Designing an antibody against a DUF2218 domain from Actinomycetes

An aspartate sits on a loop of this Actinomycetes DUF2218 domain-containing protein, with a glutamate beside it and arginine-bearing helices nearby. Our starting antibody Fv is modelled across this heavily charged surface. All the structures and outcomes below come from computation, so treat them as plausible but untested predictions.

Target sequence: MSDERSSTASVSTTSPERYAKQLAAHLGRRAQVRQIDGDTEITFDEGACLLQPGDNVLHLRASSRDEDGLAIVKDVVGRHLERFGQRHELRVDWHDE

Starting design: VH: DVQLQESGPSLVKPSQTLSLTCSVTGDTILVKSLSWIRKFPGNRLEYMGYVSKFGNADYNPSLKSRISITRDTSKNQYYLDLNSVTTEDTATYYCANHLLRYWGQGTLVTVSA VL: DIVLTQSPATLSVTPGNSVSLSCRASQSVSNLFHWYQQKSHESPRLLIKFISELLSGIPSRFSGSGSGTDFTLSINSVETEDFGMYFCQQFLDFPTTFGGGTKLEIK

Predicted starting complex, target first:
């Protein structure tokens, strides 16, 4: 079994696909972006984040092989999403697993 | 332990290309993605860019049209090319791992006619 | 780019006294904020990661604090080996940026 660490967040929004696309476009300059059955996977040097649009929600799963990498992925993805959704007061609350 | 060492010319003429090599030895698994940083006279630090463990590179927009960062993974070597230099490119050049935890000792490059 | 403004530019201190160095960011940088030390003729050395986490081997007289846009590096009872330059860094936005530095020097 891989020794990966993960954290999840569920972000309430009426525009989950738009924010996933916006995150992918912005972060894709510094990371690899893959589309997986309507989901988006963003892979950084430090780890990865899966973006899963749902019904009025965007689900995020961050993962990394170490705690520092996980912290970086969570903050880079989460803070950029909050910045994009600032006018709608989006909050990203991570739950470590 | 991992060691990073910059090498290359200490003097470059204006309009030429500055070419540096970063050699990584020891525990090389600690350095898969590599960054270049420079320190100007007056102690200002500027992040120049990196090459990722995937082989992708990204650069500070201030340098974007002049800079290239590449690697040879079989040699554990990373390269910086900075084109069309001016005296404003005089600085101490460092390589470091992407998270800037492990640094080389730095090499001073002077750009002078 | 996120601008980091360090103050003061120079801080003169007698060994044994305590000091605080300030870094202010032009926008929030989350926890992706770090402190480096650079002594004469050396490369930068990571002291504190993620605002307040001391790296292994860093003396406990160093501490970091702050949030949002305002950050502080504190040195309790400065020792002679502490003199040199101190830089803050943000790693949230690309390109990563550094503060202009604070020179800690003997009074």

The prefixes H: and L: mark the antibody's heavy and light chains, and residues without a prefix belong to the target. Numbering runs sequentially along each chain. Each trial modifies the running best and is compared with it.

1. We begin with L:S30Y and L:F50N. L:Ser30, in CDR-L1, hydrogen-bonds to Asp75 and rests against Arg79, while L:Phe50, in CDR-L2, lies on Asp68, Ala71 and Ile72. The variant underperforms badly in silico. The model cannot place it reliably, which could reflect crowding by the tyrosine, loss of the phenylalanine's nonpolar surface, or both.

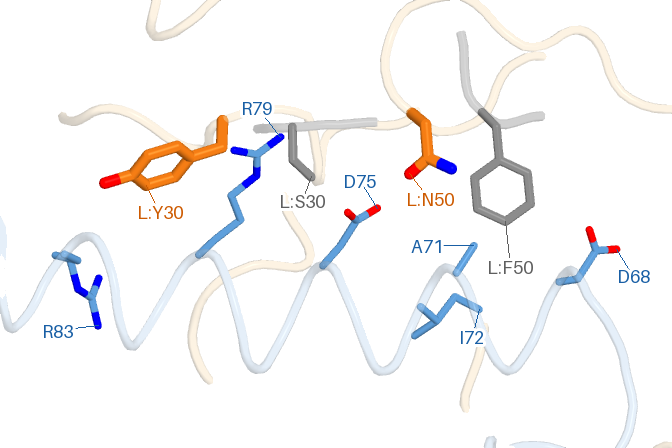
L:S30Y and L:F50N near Asp68, Ala71, Ile72, Asp75, Arg79 and Arg83, with old side chains in gray, new ones in orange and target residues in blue. The close-ups each come from a single predicted structure, whose polar contacts are dashed; only those that persist from model to model count as bonds in the text.

2. L:L32F replaces a CDR-L1 leucine that nestles against Ile72 and Asp75. It comes out far behind in the prediction, with no dependable binding geometry. A rigid ring may simply not fit where the branched leucine meets the helix.

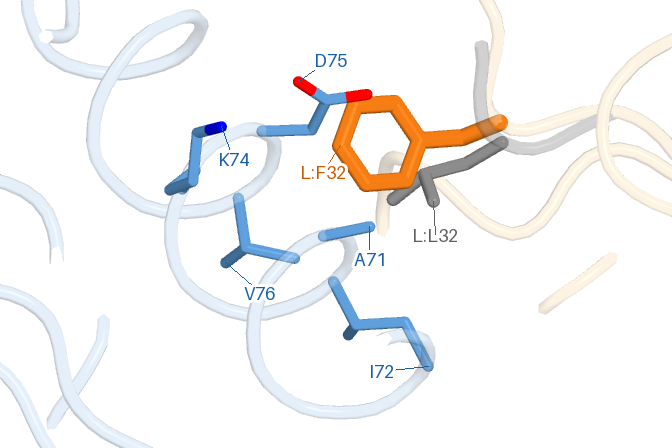
L:L32F, overlaid on the earlier design's pose, with Ala71, Ile72, Lys74, Asp75 and Val76.

3. L:S30N changes only the serine that touches Asp75 and Arg79. The modelled interface deteriorates sharply, and the antibody's position becomes uncertain. Asparagine can also form hydrogen bonds, so its extra size is the likelier problem.

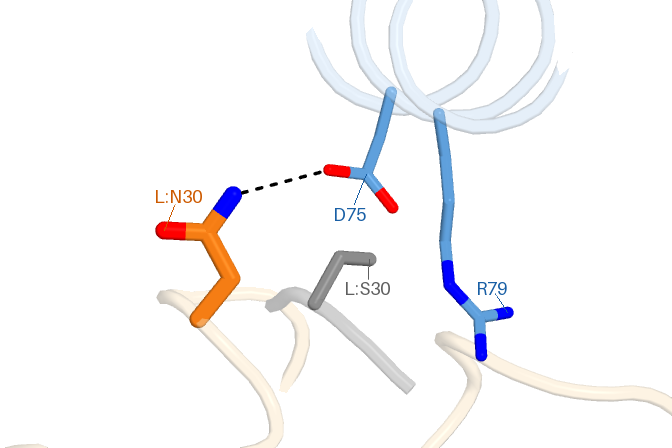
L:S30N beside Asp75 and Arg79.

4. Next come H:F54W and L:N31K. H:Phe54, in CDR-H2, covers the strand residues Gln32 and Thr43, and L:Asn31 hydrogen-bonds to Asp75 through its backbone. The pair outperforms in silico and becomes the running best. The tryptophan extends to Phe44, whereas the lysine only grazes Asp75. Elsewhere, L:Ser30 and the L:Phe91 backbone gain hydrogen bonds to Arg79 and Arg30 respectively, L:Phe94 meets Arg29, and H:Lys53 stops leaning on Asp45. A broader ring plausibly suits the strand surface, but neither substitution is tested alone.

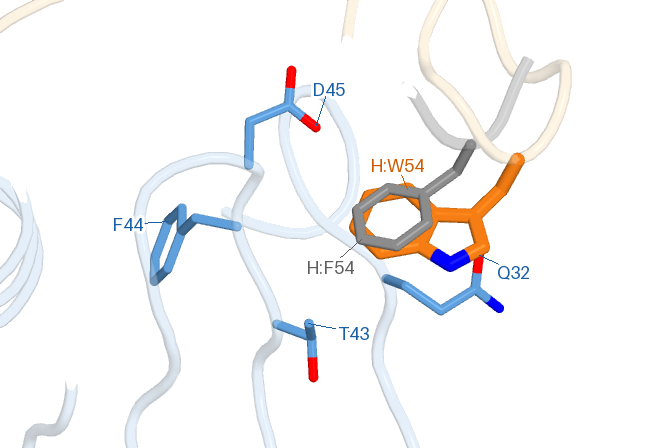
H:F54W with Gln32, Thr43, Phe44 and Asp45.

5. L:F91G and L:T96V both alter CDR-L3. L:Phe91 touches Ile72 and bonds to Arg30 through its backbone, while L:Thr96 has no lasting contact. The prediction is about level, so the running best stands. Neither new residue engages the target and L:Phe94 leaves Arg29, but H:Tyr50 gains a hydrogen bond to the Arg30 backbone, perhaps offsetting the losses.

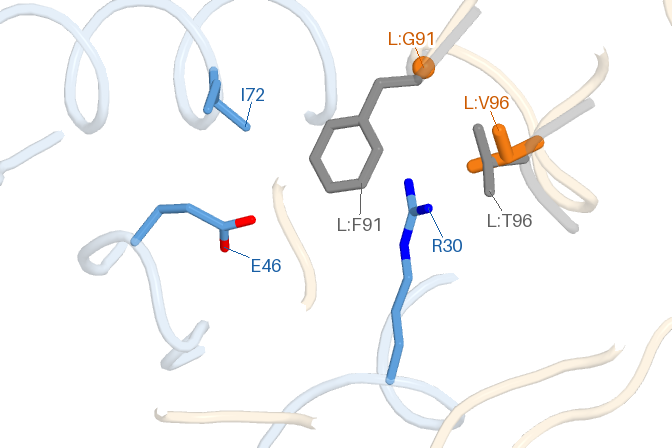
L:F91G and L:T96V with Arg30, Glu46 and Ile72.

6. H:S33L targets the CDR-H1 serine whose side chain and backbone both hydrogen-bond to Asp45, the loop aspartate. This variant falls far behind in the prediction. Leucine still touches Asp45, but the hydrogen bonds are gone. Covering a carboxylate with a nonpolar group while removing its partner is probably costly.

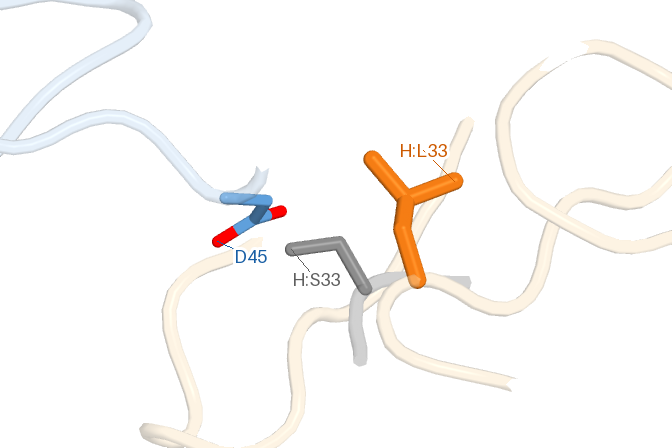
H:S33L next to Asp45.

7. H:S33D changes the same Asp45 partner, and H:H98Y replaces a CDR-H3 histidine that lies against the acidic loop and hydrogen-bonds to Glu46. Together they underperform by a wide margin in silico, yielding no trustworthy complex. The new aspartate could repel Asp45 and the tyrosine could crowd the loop, though the trial cannot separate these effects.

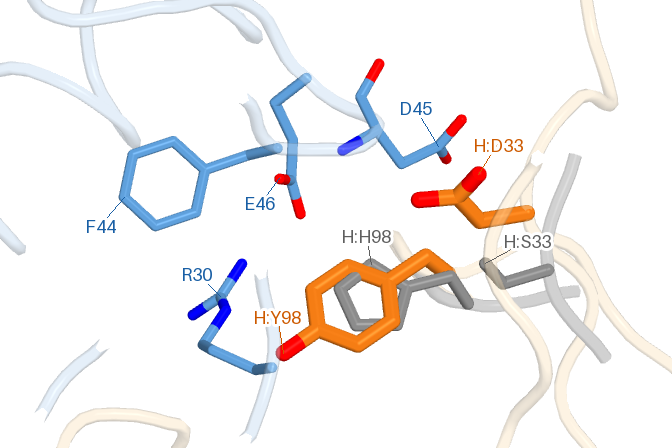
H:H98Y and H:S33D with Arg30, Phe44, Asp45 and Glu46.

8. L:D93T swaps out the CDR-L3 aspartate that hydrogen-bonds to His80 and forms a salt bridge with Arg83. The modelled interface deteriorates severely, leaving no settled arrangement. Threonine is polar but neutral, which suggests that this basic patch needs the negative charge.

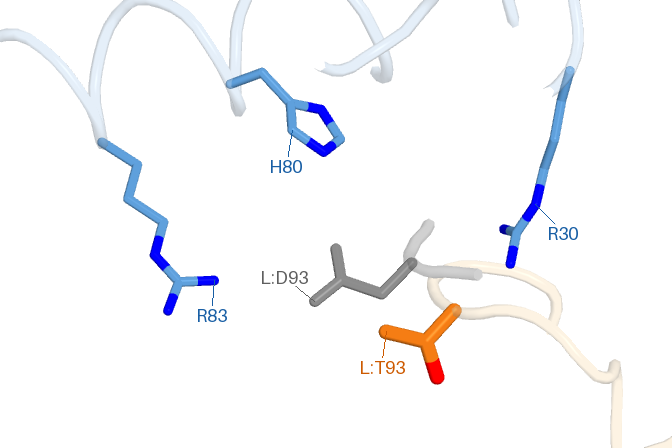
L:D93T near Arg30, His80 and Arg83.

9. L:D93L and L:F94W change that partner of His80 and Arg83 along with its neighbor, which rests on Arg29. The design comes out well behind, and the model again fails to dock it convincingly. Losing the carboxylate could be explanation enough, given trial 8, so we learn little about the tryptophan.

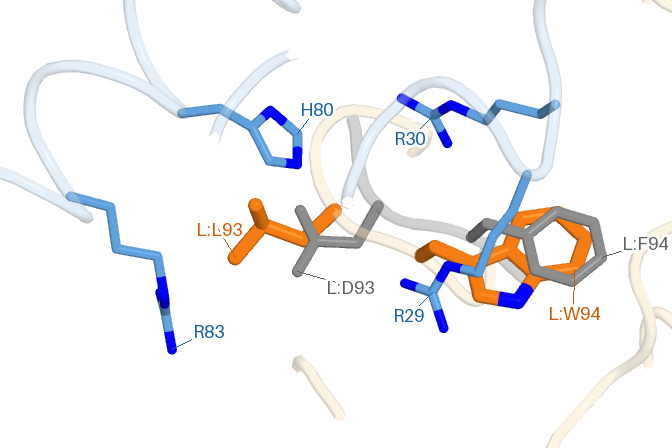
L:D93L and L:F94W with Arg29, Arg30, His80 and Arg83.

10. L:S30A removes the hydroxyl from a serine that now hydrogen-bonds to both Asp75 and Arg79. The result is essentially unchanged in silico, and the substitution is not kept. Alanine sits against both residues, while L:Phe50 loses touch with Ala71. Set beside trial 3, this suggests that small size matters more here than hydrogen bonding.

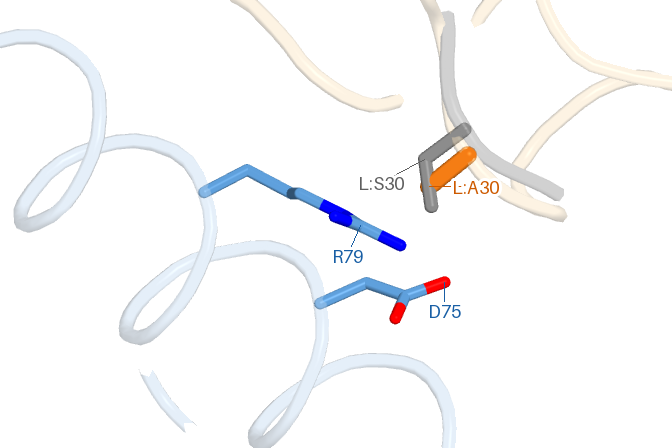
L:S30A beside Asp75 and Arg79.

11. H:S33R puts a long, positive side chain in place of the serine bonded to Asp45. It underperforms the running best in silico. The arginine forms salt bridges with Asp45 and Glu46, and H:Lys32 gains one with Asp66. However, H:His98 slips off Asp45, L:Phe91 loses its bond to Arg30, and L:Phe94 leaves Arg29. Matching the charge apparently cannot make up for disturbing the surrounding fit.

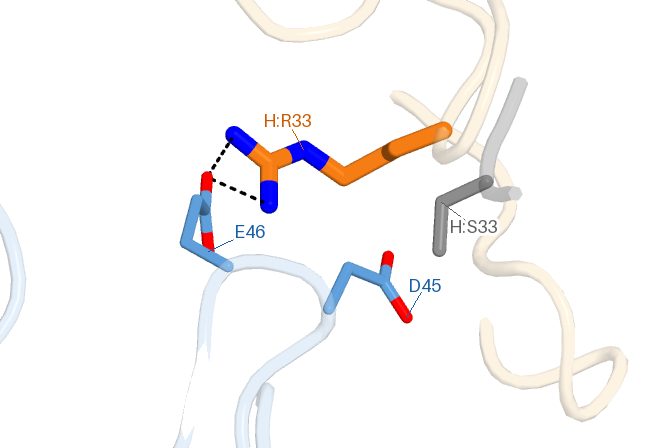
H:S33R with Asp45 and Glu46.

12. H:R101Y replaces a CDR-H3 arginine with no stable target contact, and L:S30G strips away the side chain bonded to Asp75 and Arg79. The modelled interface improves, making this the running best. The tyrosine hydrogen-bonds to Asp68, while the glycine only brushes its neighbors on the target. The L:Phe91 bond to Arg30 and the L:Phe94 contact with Arg29 drop out. The new reach to Asp68 may help, as may extra room at the helix, but the credit cannot be divided.

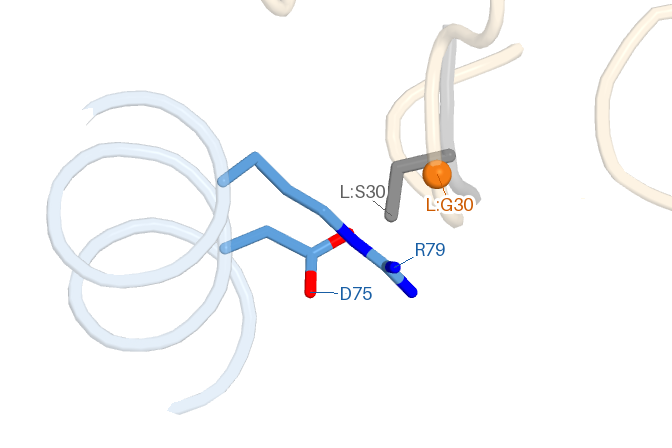
L:S30G beside Asp75 and Arg79.

13. H:D58Y exchanges a CDR-H2 aspartate, salt-bridged to Arg29, for an aromatic residue. It comes out ahead in the prediction and is carried forward. The ring lies along Arg29, Arg30 and Ala31, and the tyrosine hydrogen-bonds to the Gln32 backbone. H:Tyr50 and H:Lys53 gain hydrogen bonds to Arg30 and Asp45 respectively, although H:Trp54 leaves Gln32. Broad packing with a polar anchor seems to be worth more here than the ion pair.

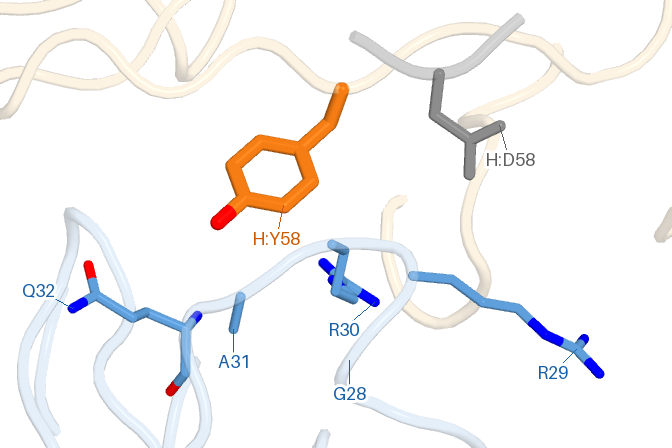
H:D58Y with Gly28, Arg29, Arg30, Ala31 and Gln32.

14. H:L99I reshapes a CDR-H3 leucine lying on Glu46 and Ile72, and L:K49M neutralizes a framework lysine that forms a salt bridge with Asp68. The modelled interface deteriorates. Isoleucine makes only glancing contact with Glu46, and methionine makes none that lasts. H:Tyr101 also loses its bond to Asp68, and the H:Lys53 backbone its bond to Asp45. Looser packing, the missing charge or both could be responsible.

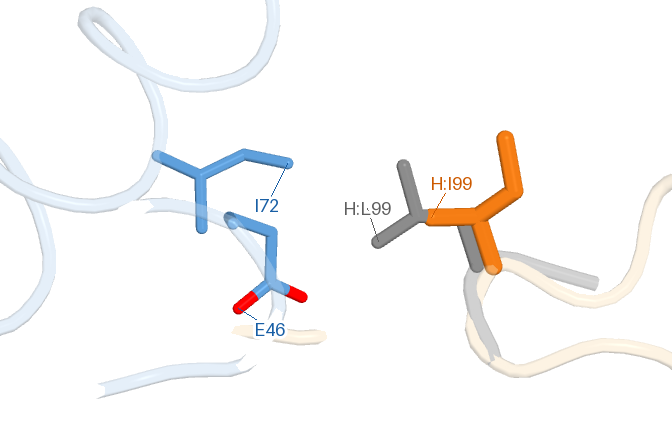
H:L99I near Glu46 and Ile72.

15. H:S33K replaces the serine bonded to Asp45, while H:Y58E replaces the tyrosine spanning Arg29 to Gln32. The combination underperforms heavily in silico. Lysine touches Asp45 and pairs with Glu46, but glutamate contacts only Arg29. H:Trp54 regains Gln32, while the H:Tyr50 and H:Lys53 hydrogen bonds from trial 13 vanish. Both substitutions plausibly hurt, in line with trials 11 and 13.

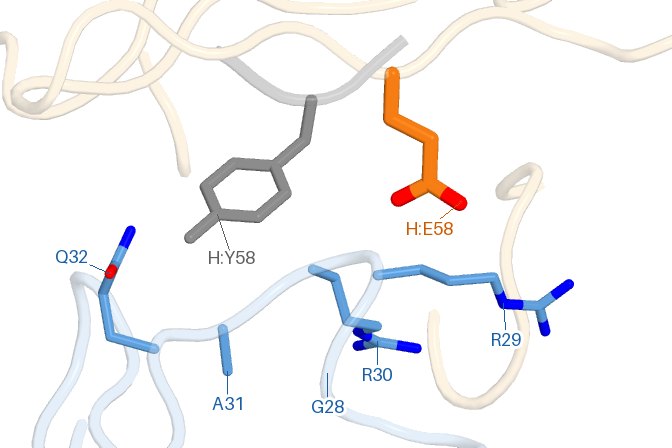
H:Y58E with Gly28, Arg29, Arg30, Ala31 and Gln32.

The best design overall is the one from trial 13, carrying H:F54W, H:D58Y, H:R101Y, L:S30G and L:N31K. It comes out far ahead of the start in the prediction, and its interface is modelled with confidence.

Final design: VH: DVQLQESGPSLVKPSQTLSLTCSVTGDTILVKSLSWIRKFPGNRLEYMGYVSKWGNAYYNPSLKSRISITRDTSKNQYYLDLNSVTTEDTATYYCANHLLYYWGQGTLVTVSA VL: DIVLTQSPATLSVTPGNSVSLSCRASQSVGKLFHWYQQKSHESPRLLIKFISELLSGIPSRFSGSGSGTDFTLSINSVETEDFGMYFCQQFLDFPTTFGGGTKLEIK

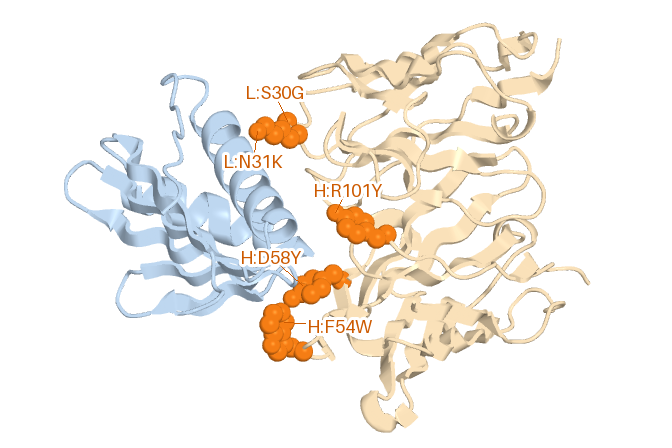
The whole final complex, with the target in pale blue, the antibody in pale orange and side chains that differ from the start as orange spheres.

So what does this target want? At the acidic loop, the predictions favor a small hydrogen-bond donor, H:Ser33, facing Asp45, with H:His98 retained beside Glu46. Along Arg29 to Gln32 they favor tyrosine at H:58, the only improvement traced to a single substitution. H:Trp54 over Thr43 and Phe44, and H:Tyr101 at Asp68, also look useful, though each arrives with another change.

On the helix running from Asp68 to Arg83, the predictions favor a very small residue at L:30, leucine at L:32, and the negative charge of L:Asp93 facing His80 and Arg83. L:Lys49, L:Phe50 and H:Leu99 seem worth keeping, although they are only replaced in paired trials. The things to avoid are extra bulk at L:30, L:32 or H:33, a neutral residue at L:93, and salt bridges made at the expense of a close fit.